The target was an SCP domain-containing protein from Caprinae, and the sequence used may be only one domain of it.

Target sequence: MRTLASSPLQKSANRTARTPEAGKARLTEPLRVCGSERFLHPTMILRKKLSYLWTLGLCLVASKSPPKVPSIKDDTFIEECLRFHNEARSNVSPPAADMKYMSWDEALAKTAEAWAKKCKFSHNSCSSKLYECHPTFQYAGENLWLGPLTISAAKFAIDMWYDERKFYDFNTKSCSKICGHYTQVAWADSYKVGCAFAICPNFGSPDSALFVCNYAPAGNYLSTSPYRTGTPCSMCEGDTCENKLCRNKERDKSQRYPNWNPSGTHQLIACNPLYVISVLLTII

Starting binder, a 90-residue minibinder: MDEEDFDLLQLPAVQDLILLYGDAKEAAGDDPADDADFAEVYELADRLDDDEMRDALRALRRFAKHFGDDDLARVRRAARRRFRRRLARR

Predicted complex (target, then binder):
Amino acid sequence: MRTLASSPLQKSANRTARTPEAGKARLTEPLRVCGSERFLHPTMILRKKLSYLWTLGLCLVASKSPPKVPSIKDDTFIEECLRFHNEARSNVSPPAADMKYMSWDEALAKTAEAWAKKCKFSHNSCSSKLYECHPTFQYAGENLWLGPLTISAAKFAIDMWYDERKFYDFNTKSCSKICGHYTQVAWADSYKVGCAFAICPNFGSPDSALFVCNYAPAGNYLSTSPYRTGTPCSMCEGDTCENKLCRNKERDKSQRYPNWNPSGTHQLIACNPLYVISVLLTII
Amino acid sequence: MDEEDFDLLQLPAVQDLILLYGDAKEAAGDDPADDADFAEVYELADRLDDDEMRDALRALRRFAKHFGDDDLARVRRAARRRFRRRLARR
Repeated sequence: MRTLASSPLQKSANRTARTPEAGKARLTEPLRVCGSERFLHPTMILRKKLSYLWTLGLCLVASKSPPKVPSIKDDTFIEECLRFHNEARSNVSPPAADMKYMSWDEALAKTAEAWAKKCKFSHNSCSSKLYECHPTFQYAGENLWLGPLTISAAKFAIDMWYDERKFYDFNTKSCSKICGHYTQVAWADSYKVGCAFAICPNFGSPDSALFVCNYAPAGNYLSTSPYRTGTPCSMCEGDTCENKLCRNKERDKSQRYPNWNPSGTHQLIACNPLYVISVLLTII
Repeated sequence: MDEEDFDLLQLPAVQDLILLYGDAKEAAGDDPADDADFAEVYELADRLDDDEMRDALRALRRFAKHFGDDDLARVRRAARRRFRRRLARR
């Protein structure tokens, strides 16, 4: 299921049923193959000339530690994800009358993290199922990116999503090529986002990463404009205006979801080895 | 995978095709996948321009070999046949 914009190729499960607020949206992988696409020497894996040293019969492959993944609780990572989304949202063309500020959501970030860690380049099936991506939003949108984890990876991913705007025709509400990443980024009613990286070596490199952002309320309903055109903030409906974005103090505040666990991991007493041993002894 | 594989993966058309393929495989679950399951992949492939399609066919071949993914290899071959028919109609 995916959150692609209105074209026959863009059928997404998250938006097939309703226009107003229900909605919704997929990919795969080949999970793992040890194949050998490595007809050529692994120059790319190490990105180095070191690949030419294998002729000595010495496998002096420089082992690289995986790059460090930013935490979904890291304030710098959160600020960057929000800034890159809101910069794009404030500068849409044609101008948006009703573009809401996008703020962080801890539950969406946990959902994105749990999905990213599965290392599947496919949409999370939760996005089309009531309350499966978030405890209080019915459906969530999703953008995915696969590539090397660098310090600029989040910016690169979000810029690549936003650059699809060149394929969107606002008059016909259609894409000349895939543009659903852009329409979700620019979806005025999607005012919550949570993002995560995971390192996924199964995609062929120790720094291969999956970047997932989930959005709520879900965007990309078929035949629906991502936003209403007009003078910025002219349709904020009681919100205040900041940087061409509609702001609402209650809507934009952080909320904690300490009991939201999308991975299904459950901290049981049975996970404590001493407790498990104790329970077994009482049974016998 | 080598540097060329990563460069191809960064092409939006390639990521979109691999994403649609992944969604179709995920939707099939444990059931054997067939060509009807990949209809959206072929629809996207048919809309790519010629250069995008050449890049996509190279990327899908490398990706299918890297993962040993027989379904992806089959999808790539079908997409290539559709592309060749499109070229022949010109």

Everything that follows, the structures as well as the outcomes, was computed by a model, and none of it has been tested in the laboratory.

Step one started from that binder, which served as the first parent, meaning the best design so far. The replacement was H66->M, on the binder's helix 4. The old histidine made only slight contact with the target's N202, F203 and G204, a loop stretch. Against the target, the H66->M form was predicted to perform worse than the parent, so H66 stayed. The model gave no placement of the methionine that could be trusted, so its contacts can't be read. The histidine's own contacts were too light to account for the loss.

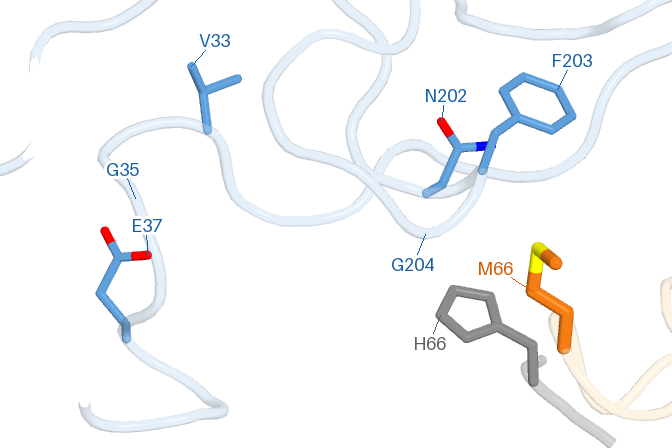
Close-up of H66->M, with the old side chain in gray, the new one in orange, and the target's V33, G35, E37, N202, F203 and G204 in blue. Throughout, dashed lines are the polar contacts of just the one model drawn; the discussion ignores those that don't recur across predictions.

The next step was E52->R, also on helix 4. In the parent, binder E52 formed a salt bridge with K177, a lysine in one of the target's loops. Applied to the parent, E52->R was predicted to disfavor binding, and the glutamate was kept. The arginine's position was not modelled with confidence. The likely reason is charge: an acid that paired with the target's lysine had become a base that would repel it.

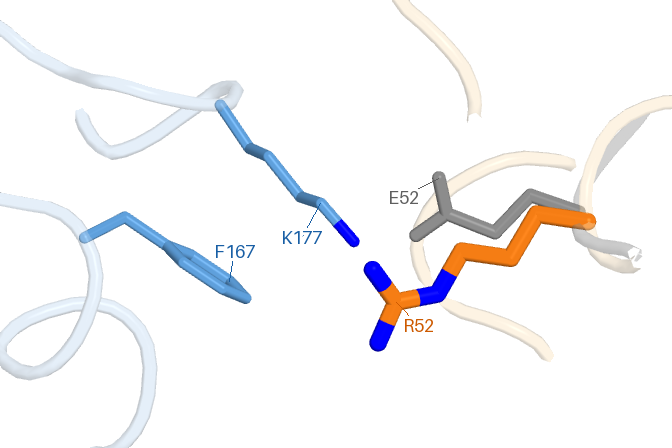
Close-up of E52->R, with the variant laid onto the earlier design's pose and the target's F167 and K177 drawn.

Then came L20->R, on helix 2. The parent's leucine only grazed L4 of the target. With L20->R introduced, the predicted affinity of the binder for the target fell, and by a large margin, so the parent was unchanged. No reliable pose came back for the variant. Contact with the target was too slight to explain so large a drop. One plausible reading is that an oily side chain suited this spot and a charged one did not.

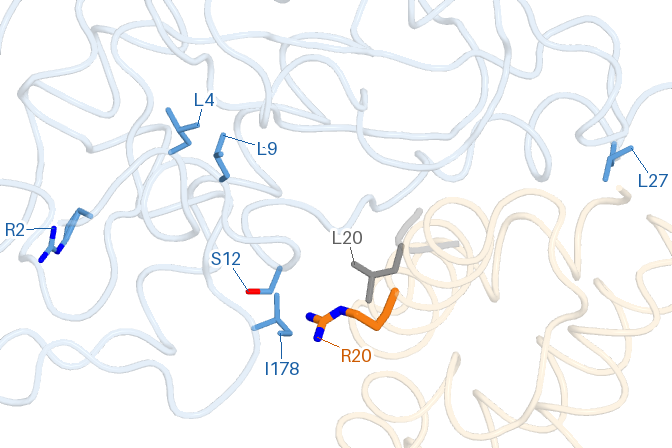
Close-up of L20->R, with the target's R2, L4, L9, S12, L27 and I178 drawn.

The following step moved to helix 3, with E43->A. Binder E43 brushed against the target's P8 and did little else at the interface. Following E43->A, predicted binding to the target was reduced, and E43 remained in the parent. The model was unsure where the alanine variant sat. Such a light touch on a proline doesn't explain the result, and the reason stayed open.

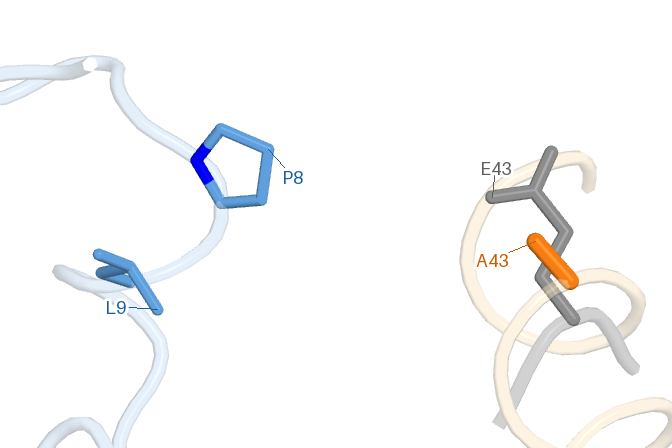
Close-up of E43->A, with the target's P8 and L9 drawn.

R62->E came next, on helix 4. This was a full reversal of charge, at a position where the parent's arginine had no lasting contact with the target. By the model's reckoning, the R62->E variant was as good a binder as the parent, and it was not carried forward. The new glutamate had no lasting contact either. The binder did settle a little differently, and its own L9 lost its packing against the target's L146. The even result probably reflects how little residue 62 met on the target, whichever charge it carried.

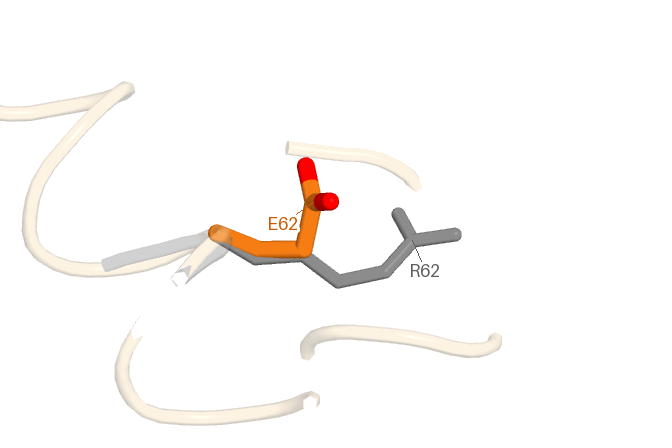
Close-up of R62->E, with the old binder laid onto the new pose and no target residue close enough to be drawn.

The next replacement was D69->L, in a loop of the binder just past F67. The aspartate had no steady contact with the target. It was D69->L that was being evaluated, and the resulting binder was predicted to be looser on the target than the parent, so D69 was retained. The leucine could not be placed dependably. With no contact on record before and none readable after, the interface offers no explanation.

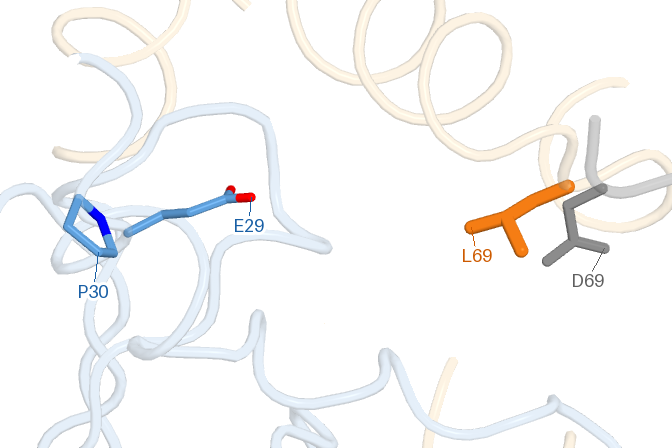
Close-up of D69->L, with the target's E29 and P30 drawn.

Back on helix 2, the replacement was Q15->F. The parent's glutamine did two things: it packed on F121, in a target loop, and its side chain hydrogen-bonded to the backbone of L146, in a target strand. Against the target, the Q15->F form was predicted to perform worse than the parent, and the glutamine stayed. The model did not settle on a pose for the variant. A likely reason is that phenylalanine, however well it might suit F121, has no polar group with which to replace that hydrogen bond.

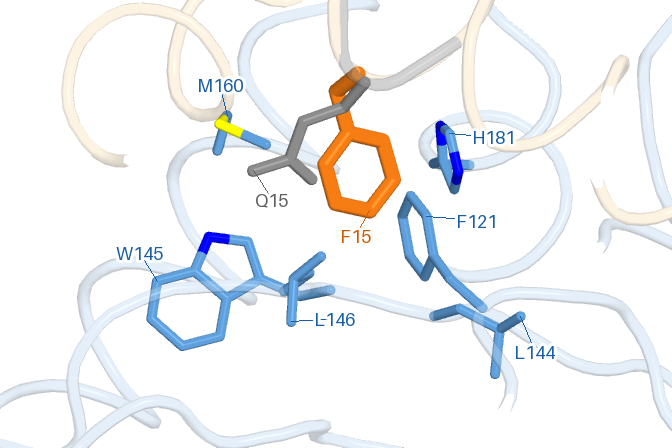
Close-up of Q15->F, with the variant laid onto the earlier design's pose and the target's F121, L144, W145, L146, M160 and H181 drawn.

Position 66 then came up again, this time as H66->K. The parent still had its histidine there, lightly touching the target's N202, F203 and G204. Applied to the parent, H66->K was predicted to disfavor binding strongly, and it was left out. Again there was no pose firm enough to read. Methionine had also lost ground here, and it carries no charge, so charge alone can't be the whole story. Both results suggest that something about the histidine mattered, though its contacts don't show what.

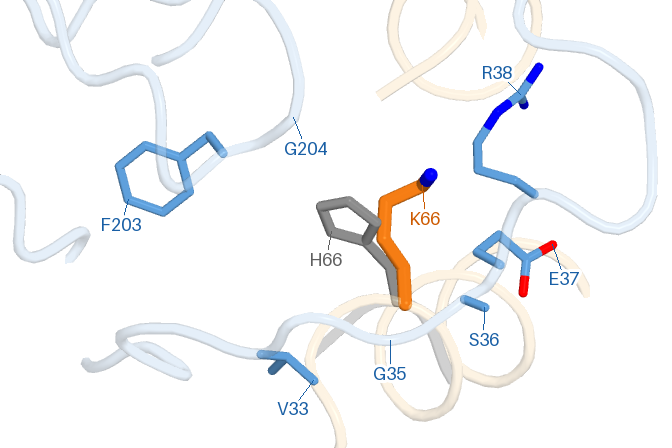
Close-up of H66->K, with the variant laid onto the earlier design's pose and the target's V33, G35, S36, E37, R38, F203 and G204 drawn.

The next step was D16->E, on helix 2. Binder D16 packed on the target's I178 and also sat close to E164, a target residue of the same charge. With D16->E introduced, the predicted affinity of the binder for the target fell, and the aspartate was kept. The glutamate's placement was uncertain. Since the charge was the same in both, the clear difference was length, and the longer acid may simply have fitted less well beside I178 and E164.

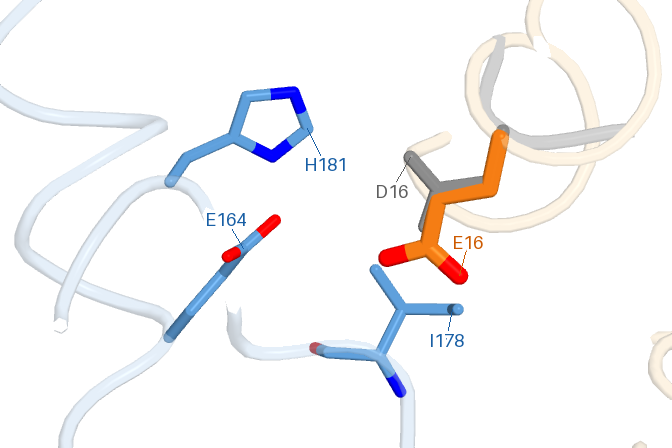
Close-up of D16->E, with the variant laid onto the earlier design's pose and the target's E164, I178 and H181 drawn.

F67->T followed, near the end of helix 4. The parent's phenylalanine packed on N202 and F203 in the target's loop. Following F67->T, predicted binding to the target was enhanced by a wide margin, and T67 became part of the parent. The threonine still packed on F203 but no longer on N202. The binder also shifted, and two of its other residues gained contacts: Q10 on the target's W145 and F63 on its L146. The smaller side chain may have left room for that shift, so that what was given up at 67 was regained elsewhere.

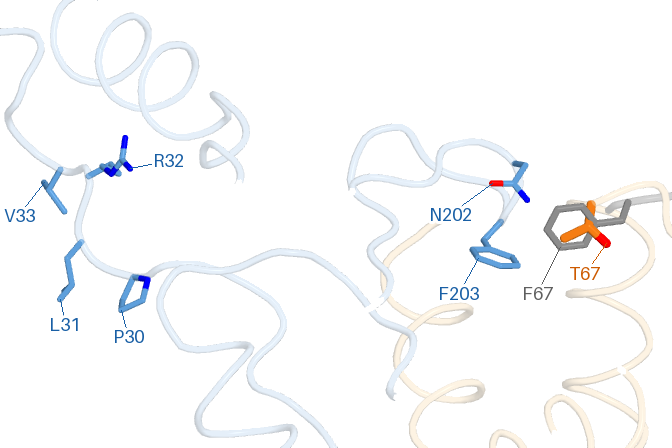
Close-up of F67->T, with the target's P30, L31, R32, V33, N202 and F203 drawn.

With T67 in place, the next replacement was L19->Q, in helix 2. Binder L19 packed on F121, S122 and H123, all in one target loop. By the model's reckoning, the L19->Q variant was as good a binder as the parent, and the parent kept its leucine. The glutamine packed on F121 and L144 and formed a hydrogen bond with H123, while the pose moved somewhat. Probably the polar contact made up for the oily surface that was lost.

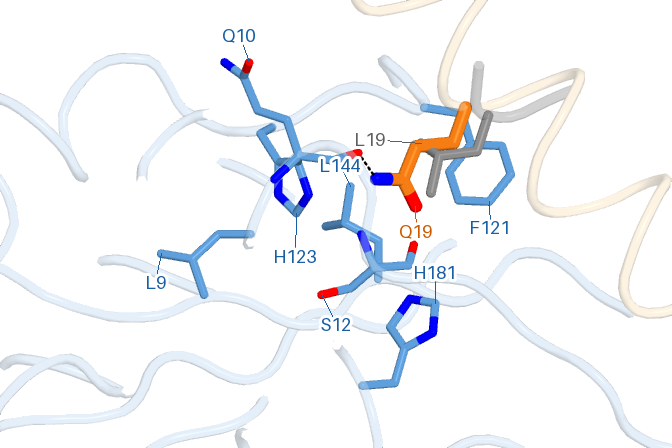
Close-up of L19->Q, with the target's L9, Q10, S12, F121, H123, L144 and H181 drawn.

Next was E26->P, further along the same helix. The parent's glutamate packed on the target's K120 and formed a salt bridge with it. It was E26->P that was being evaluated, and the resulting binder was predicted to be far looser on the target than the parent, so E26 remained. No trustworthy pose was found. Proline fits poorly within a helix, so the harm may have come from a disturbed helix 2 as well as from the lost charge.

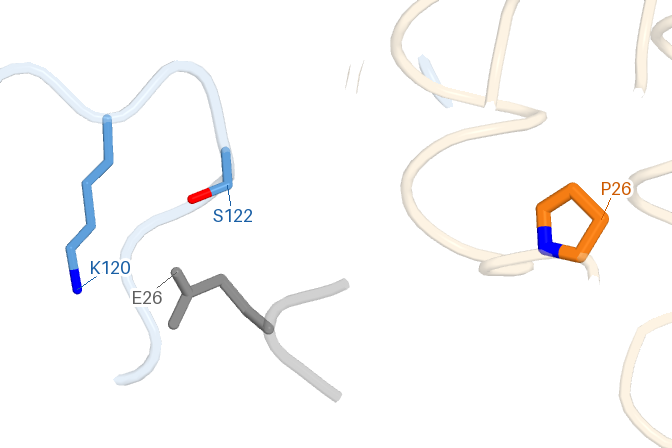
Close-up of E26->P, with the variant laid onto the earlier design's pose and the target's K120 and S122 drawn.

The next step went to helix 1, with F6->W. Binder F6 packed on G147 and P148, at a strand of the target, and on S205 and S208. Against the target, the F6->W form was predicted to perform better than the parent, and W6 was carried forward alongside T67. The tryptophan kept G147, P148 and S208 but not S205. The pose shifted, and the binder's Q15 lost its packing on F121. The list of contacts had grown shorter, so it doesn't explain the gain by itself. The broader aromatic surface of tryptophan against P148 is a reasonable guess.

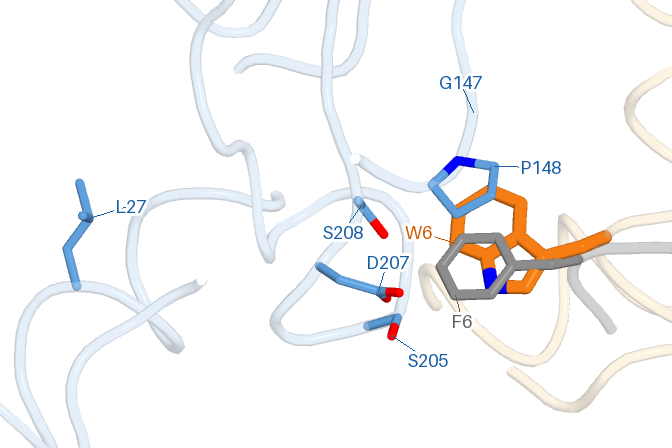
Close-up of F6->W, with the target's L27, G147, P148, S205, D207 and S208 drawn.

L11->I was next, in the loop between helices 1 and 2. The leucine had no steady contact with the target. Applied to the parent, L11->I was predicted to be binding-neutral, and L11 stayed. The isoleucine came just within reach of the target's M160, and the pose moved a little. The two side chains are alike in size and oiliness, which fits the lack of change.

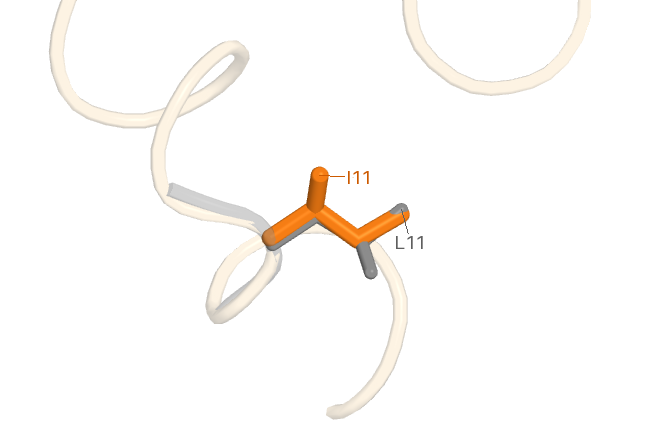
Close-up of L11->I, with no target residue close enough to be drawn.

Position 26 then returned, as E26->A. The glutamate in the parent still packed on K120 and held its salt bridge there. With E26->A introduced, the predicted affinity of the binder for the target held steady, and the glutamate was kept. The alanine lost K120 altogether and only skimmed S122, in a slightly shifted pose. So the salt bridge seemed dispensable in the model. That makes proline's effect on the helix the likelier cause of the earlier drop.

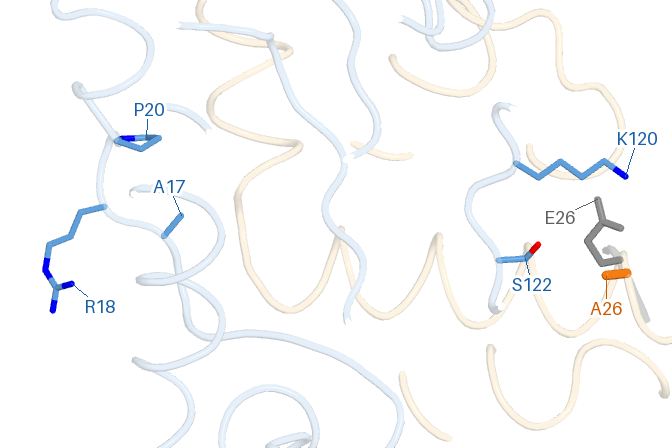
Close-up of E26->A, with the target's A17, R18, P20, K120 and S122 drawn.

The step after that was I18->M, also on helix 2. Binder I18 packed on the target's F121. Following I18->M, predicted binding to the target was unaltered, and the isoleucine stayed. The methionine packed on F121 as well, though the pose shifted. Both side chains are oily, and either one seems to satisfy that phenylalanine.

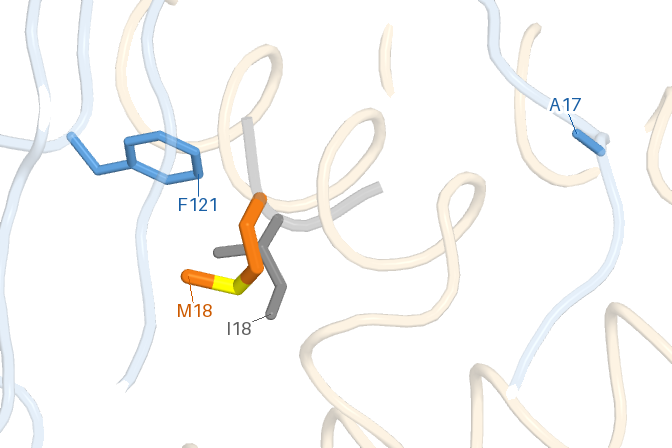
Close-up of I18->M, with the target's A17 and F121 drawn.

That was the last step. The best design was the parent carrying F67->T and F6->W, predicted to bind far better than the starting binder.

Final binder: MDEEDWDLLQLPAVQDLILLYGDAKEAAGDDPADDADFAEVYELADRLDDDEMRDALRALRRFAKHTGDDDLARVRRAARRRFRRRLARR

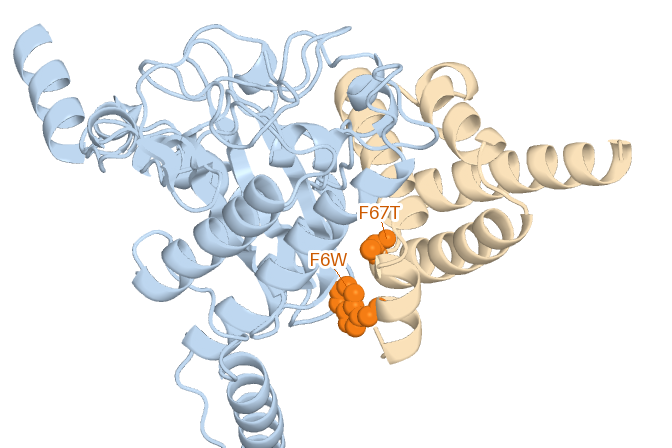
The whole final complex, with the target in pale blue, the binder in pale orange, and the side chains that differ from the start shown as orange spheres.

So what did this target want from a binder, as far as the predictions go? Along its strand from L144 to P148, they favored oily and aromatic side chains with a few well-placed polar ones. Tryptophan at position 6 was preferred to phenylalanine against G147 and P148. In the final model, L9 and F63 packed on L146, and Q10 met W145, though none of those three was itself varied. Q15 was best left as a side chain that could hydrogen-bond to the backbone of L146.

Around the target's F121, position 18 needed something oily, and isoleucine and methionine served equally well. Position 19 accepted either leucine or glutamine. Near the target's F203, a small threonine at 67 was much preferred to phenylalanine, while H66 was best left alone, for reasons the contacts don't reveal.

Charge called for care. The predictions favored an acid at position 52, facing the target's K177, and a short acid at 16, beside I178. The acid at 26 paired with K120 but could be given up for alanine, so not every salt bridge earned its place.

The things to avoid were a base facing K177, a proline in helix 2, and a charge in place of L20. Lack of contact was no promise of freedom either: R62 and L11 tolerated their replacements, but D69 did not.